The starting design is a 72-residue minibinder whose three helices lie against a helical face of a bacterial S23 ribosomal protein. Every structure and outcome described here is computed rather than measured.

Target: MESYKELMVWQKAIELVVKVYQITKTFPQQERYALTSQIQRAVTSIPANIAEGWGRGSTKEYIHHLKISRGSLMELETHLIVAQRLQYILNLESLKLIQQEIEVIGKMLNKLIISLEKRI

Starting design: SREYRDQFAEIFDTREELRAFARELAGLFAKGIRAIRRRGDEDDPEEREELVEFVKELQADFDAALARALAR

The binder's first helix sits by target Glu15, Val18 and Gln22. Its second runs from target Tyr21 past Ala48 to Trp54, and its third covers target Leu7, Trp10 and Gln11. Each variant is compared with the template, the best design so far.

## Leu28 to arginine

If arginine is put in place of Leu28, binding is likely to be far poorer. This second-helix leucine rests on target Ile14, Pro47 and Ala48, whereas the variant cannot be placed reliably. That nonpolar patch probably has no way to compensate a buried charge.

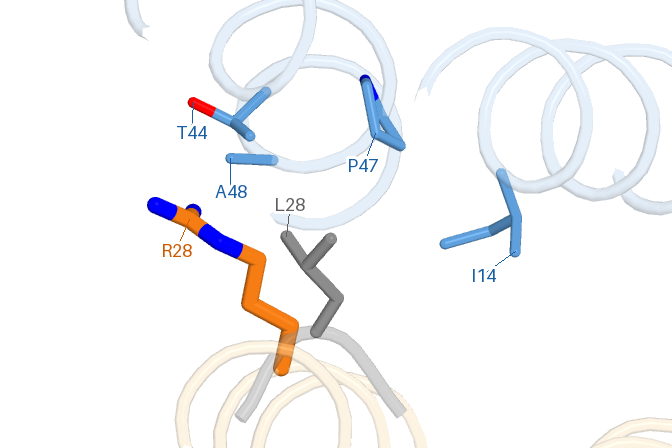
Arginine (orange) in place of Leu28 (gray), overlaid on the template's pose, with target Ile14, Thr44, Pro47 and Ala48 in blue. Throughout, dashed lines are the polar contacts of just the one model drawn; a bond that most other predictions lack is treated as absent in the text.

## Leu58 to asparagine

With asparagine in place of Leu58, the modelled complex is about equally stable. The third-helix leucine packs against target Gln11, which the polar asparagine only grazes. That contact seems to contribute little.

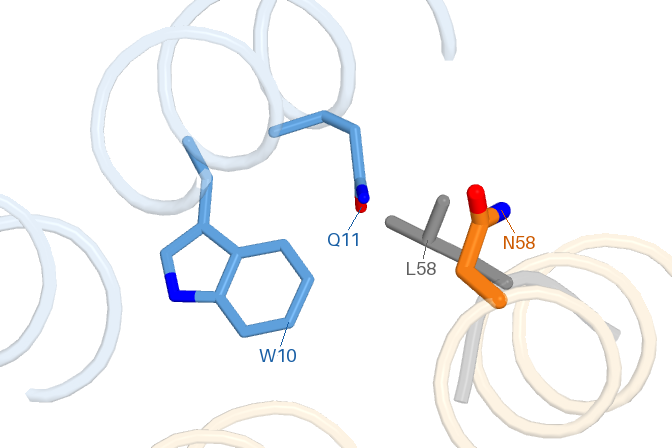
Asparagine in place of Leu58, with target Trp10 and Gln11.

## Arg39 to leucine

Predicted binding with leucine in place of Arg39 worsens sharply. The arginine, in the loop after the second helix, lies against target Met1, and the variant finds no dependable pose. That contact alone does not explain so large a loss.

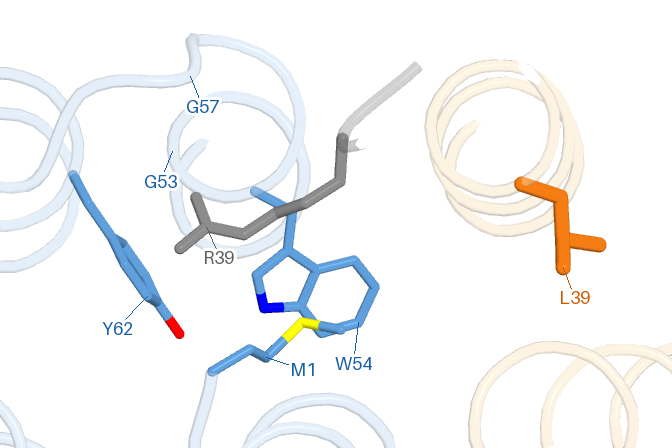
Leucine in place of Arg39, overlaid on the template's pose, with target Met1, Trp54 and neighbors.

## Ala35 to phenylalanine

With phenylalanine in place of Ala35, the complex is expected to form less readily. The alanine fits against target Ala51 and Trp54, while the variant's placement is uncertain. There is probably too little room here for a ring.

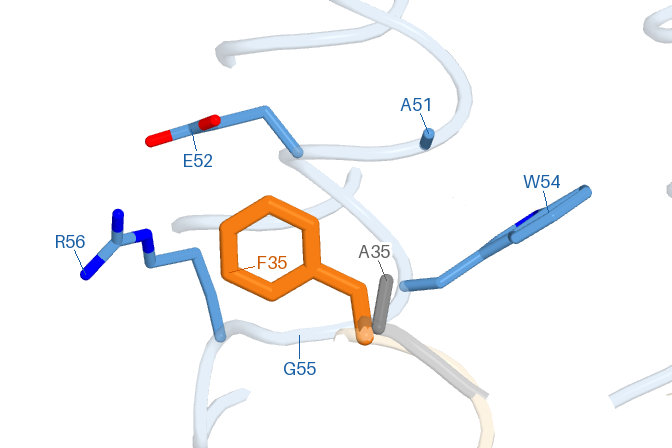
Phenylalanine in place of Ala35, with target Ala51, Glu52 and Trp54.

## Gly32 to alanine

If alanine goes in place of Gly32, binding is likely to be far better. The glycine only brushes target Ala51 and Trp54. The alanine packs against target Trp10, as binder Leu58 now does too. The added methyl group plausibly fills a gap, and it may also steady the second helix, since alanine favors helices more than glycine does. This variant becomes the template.

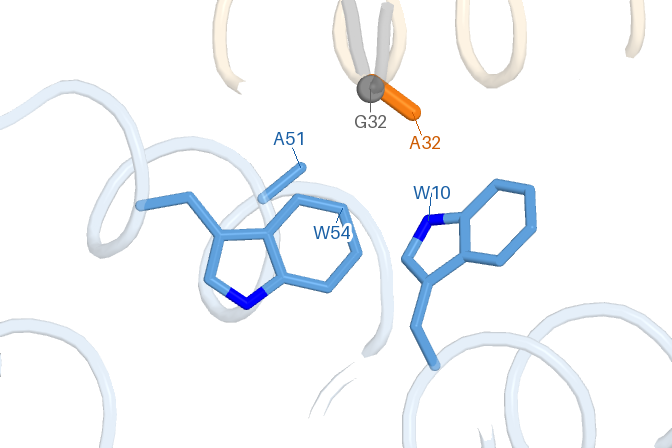
Alanine in place of Gly32, with target Trp10, Ala51 and Trp54.

## Glu42 to arginine

Following the introduction of arginine in place of Glu42, the computed complex is about as stable. The loop glutamate has no lasting target contact. The arginine forms a salt bridge with target Glu6 but also approaches the positive target Arg119, so attraction and repulsion may cancel.

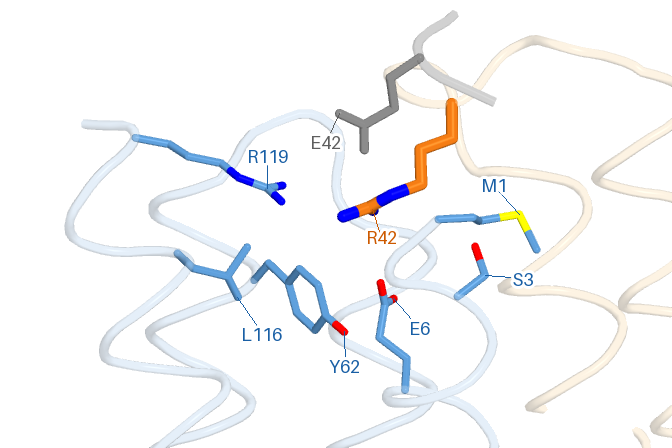
Arginine in place of Glu42, with target Glu6, Arg119 and neighbors.

## Glu24 to isoleucine

Predicted binding with isoleucine in place of Glu24 improves. In the template, this second-helix glutamate only skims target Tyr21 and Thr44. Isoleucine settles against the tyrosine, and binder Phe21 gains contact with target Val17. A nonpolar side chain likely suits the aromatic ring better, extending the neighboring hydrophobic patch. The template now carries both Ala32 and Ile24.

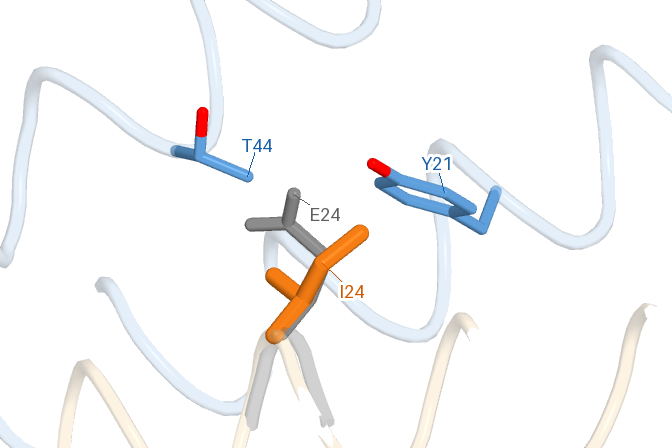
Isoleucine in place of Glu24, with target Tyr21 and Thr44.

## Glu42 to arginine, alongside Ile24

With arginine in place of Glu42 on this template, the complex is predicted to form about as readily. The glutamate again lacks a steady partner, while the arginine now hydrogen-bonds to the backbone of target Arg56. Its changing partners suggest a mobile side chain that adds little.

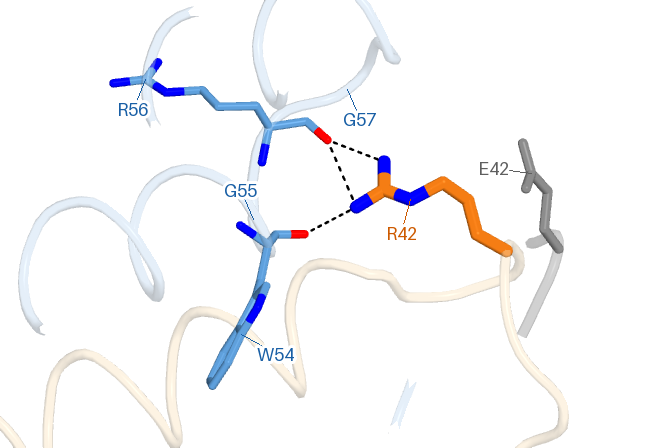
Arginine in place of Glu42, with target Trp54, Gly55, Arg56 and Gly57.

## Tyr4 to phenylalanine

If phenylalanine stands in place of binder Tyr4, binding is likely to be comparable. This first-helix tyrosine now hardly reaches target Glu15, whereas phenylalanine lies against target Val18 and Lys19. The backbone hydrogen bond to target Lys25 shifts from binder Glu10 to Ile11. The extra packing brings no evident gain, and Tyr4 stays.

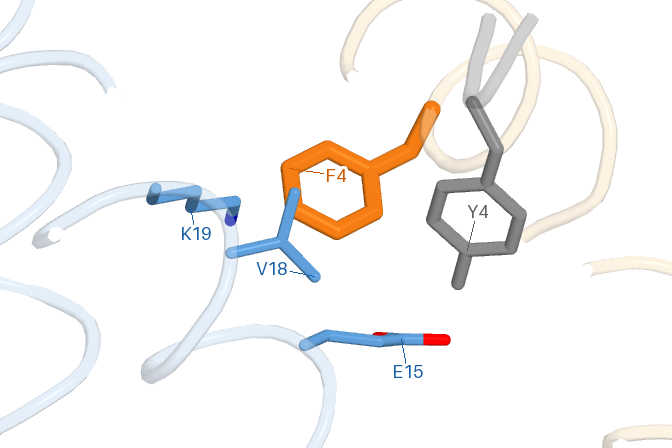
Phenylalanine in place of binder Tyr4, with target Glu15, Val18 and Lys19.

## Arg39 to phenylalanine

With phenylalanine in place of Arg39, the modelled complex is much less stable. In the current template, the arginine hydrogen-bonds to target Ser3, forms a salt bridge with Glu6 and lies against Trp54. Phenylalanine merely grazes target Trp54 and Arg56. Elsewhere, binder Phe12 leaves target Tyr21, binder Ala35 meets target Ala51, and the bond to target Lys25 moves to binder Ile11. The ring apparently replaces neither the arginine's polar bonds nor its packing.

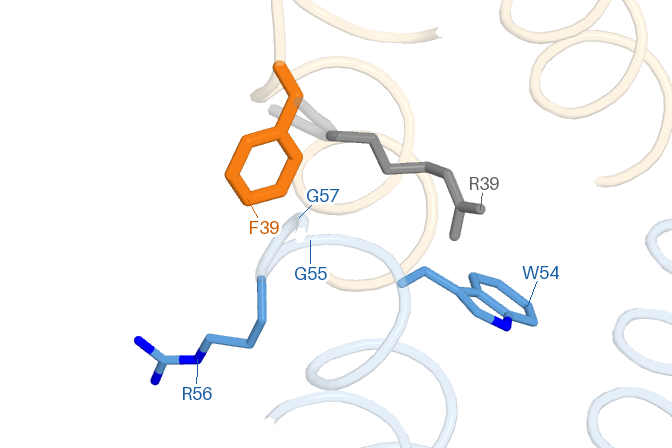
Phenylalanine in place of Arg39, with the template overlaid on the new pose and target Trp54, Gly55, Arg56 and Gly57 shown.

## Glu10 to arginine

Predicted binding with arginine in place of Glu10 holds. The first-helix glutamate has a backbone hydrogen bond to target Lys25, while arginine makes only glancing contact with target Gln22 and Lys25. Neither that bond nor the charge here seems decisive.

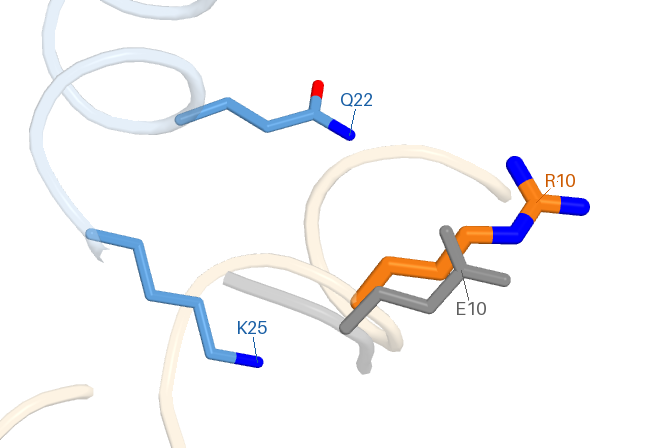
Arginine in place of Glu10, with target Gln22 and Lys25.

## Phe54 to tryptophan

Upon placing tryptophan where Phe54 was, the complex is expected to form about as readily. The third-helix phenylalanine covers target Leu7 and Gln11. Tryptophan keeps Leu7 and trades Gln11 for target Tyr4, while the binder's own Tyr4 gains target Val18. Either ring appears to serve, and Phe54 stays.

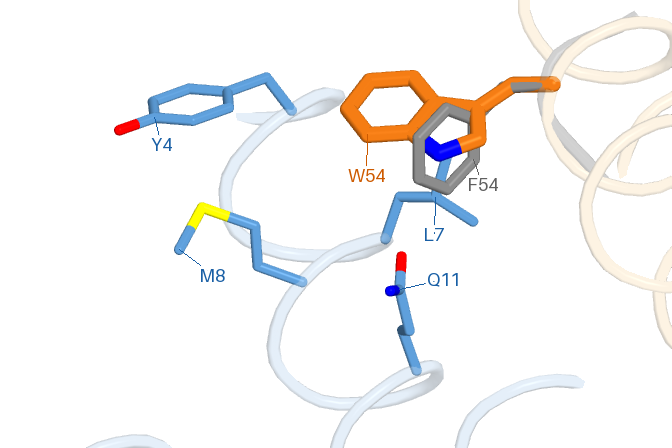
Tryptophan in place of Phe54, with target Tyr4, Leu7, Met8 and Gln11.

## Arg39 to methionine

If methionine is put in place of Arg39, binding is likely to be poorer. Long and flexible like arginine, it still lies against target Trp54, but it loses the bonds to target Ser3 and Glu6. Packing alone seems insufficient.

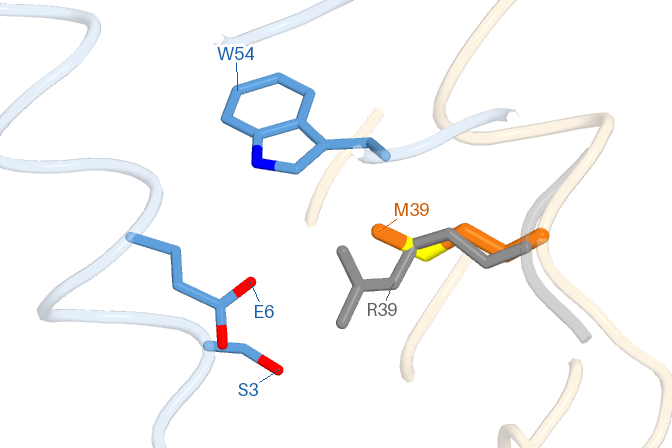
Methionine in place of Arg39, with target Ser3, Glu6 and Trp54.

## Arg39 to asparagine

Following the introduction of asparagine in place of Arg39, the computed complex is less stable. The short amide sits against target Gly55 and Gly57 rather than Ser3, Glu6 and Trp54, and binder Glu10 loses its bond to target Lys25. Polarity probably cannot stand in for arginine's reach and charge.

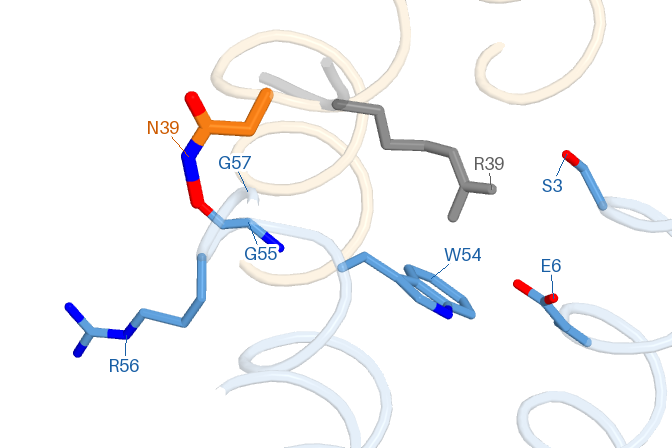
Asparagine in place of Arg39, with target Ser3, Glu6, Trp54, Gly55 and Gly57.

## Phe21 to tyrosine

Predicted binding with tyrosine in place of binder Phe21 worsens greatly. The second-helix phenylalanine nestles against target Val17, Val18 and Tyr21. Tyrosine loses the valines, and binder Phe12 also parts from target Tyr21. The added hydroxyl is probably hard to bury in this snug, nonpolar site.

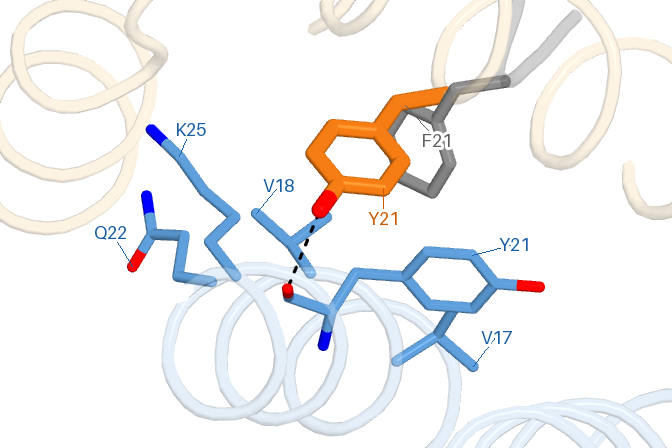
Tyrosine in place of binder Phe21, with target Val17, Val18, Tyr21, Gln22 and Lys25.

## Phe12 to leucine

With leucine in place of Phe12, the complex is predicted to form about as readily. The phenylalanine, in the loop after the first helix, touches target Tyr21, while leucine keeps no consistent contact. Losing this contact is therefore unlikely to explain the drops in other variants that lack it.

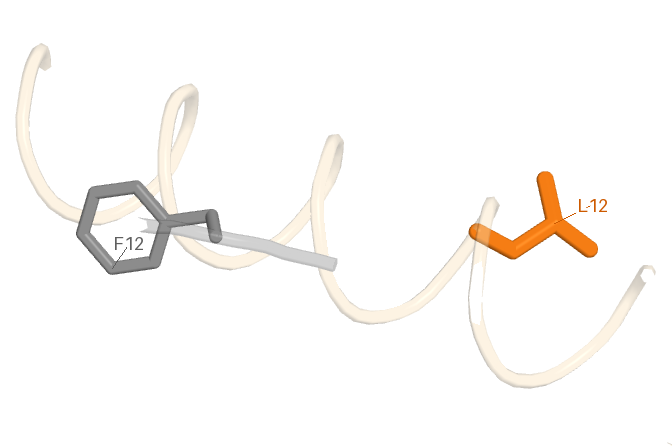
Leucine in place of Phe12, with the template overlaid on the new pose and no target residue near enough to show.

## Lys31 to phenylalanine

If phenylalanine goes in place of Lys31, binding is likely to be poorer. The second-helix lysine lays its hydrocarbon stem on target Ala48 and Ala51 and forms a salt bridge with Glu52. Phenylalanine touches the same residues but cannot pair with the charge. Binder Ala35 gains target Ala51, but binder Leu28, Phe12 and Glu10 lose contact with target Ala48, Tyr21 and Lys25, respectively. The missing salt bridge and disturbed packing may both contribute.

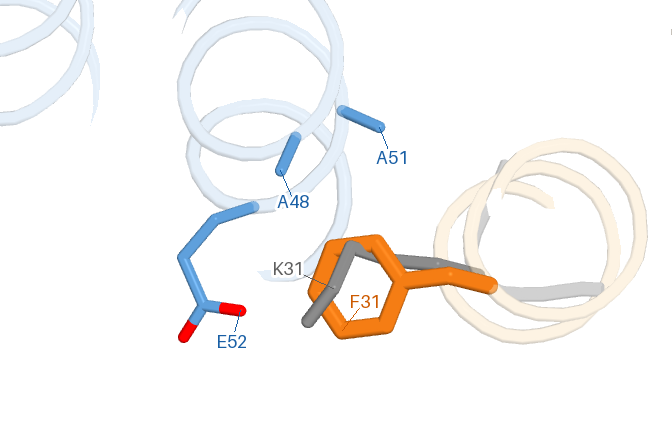
Phenylalanine in place of Lys31, with target Ala48, Ala51 and Glu52.

## What this target wants from a binder

The best design carries alanine in place of Gly32 and isoleucine in place of Glu24. It is predicted to bind far better than the start, with a confidently modelled interface.

Final design: SREYRDQFAEIFDTREELRAFARILAGLFAKAIRAIRRRGDEDDPEEREELVEFVKELQADFDAALARALAR

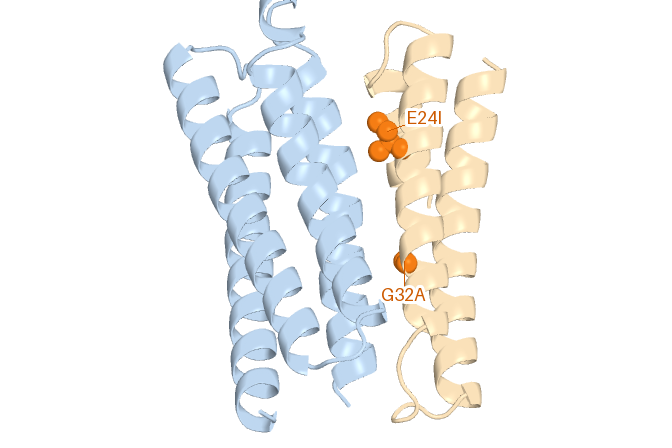
The final complex, with the target pale blue, the binder pale orange and the mutated side chains as orange spheres.

The predictions favor a closely fitted nonpolar face on the binder's second helix. Phe21 and Ile24 cover target Tyr21, with Phe21 also reaching the nearby valines, and Leu28 sits on target Ile14, Pro47 and Ala48. Alanines suit binder positions 32 and 35, against target Trp10 and Trp54. Binder Phe8, Phe29, Ile36, Leu51, Val55 and Phe62 add packing but are untested.

The predictions also favor long, positive side chains facing the target's glutamates: binder Lys31 by Glu52, and Arg39 by Glu6, Ser3 and Trp54. Binder positions 4, 10, 12, 42, 54 and 58 tolerate the mutations tried, without gain. What they disfavor is a hydroxyl at binder position 21, a charge at 28, bulk at 35, and uncharged replacements at 31 or 39.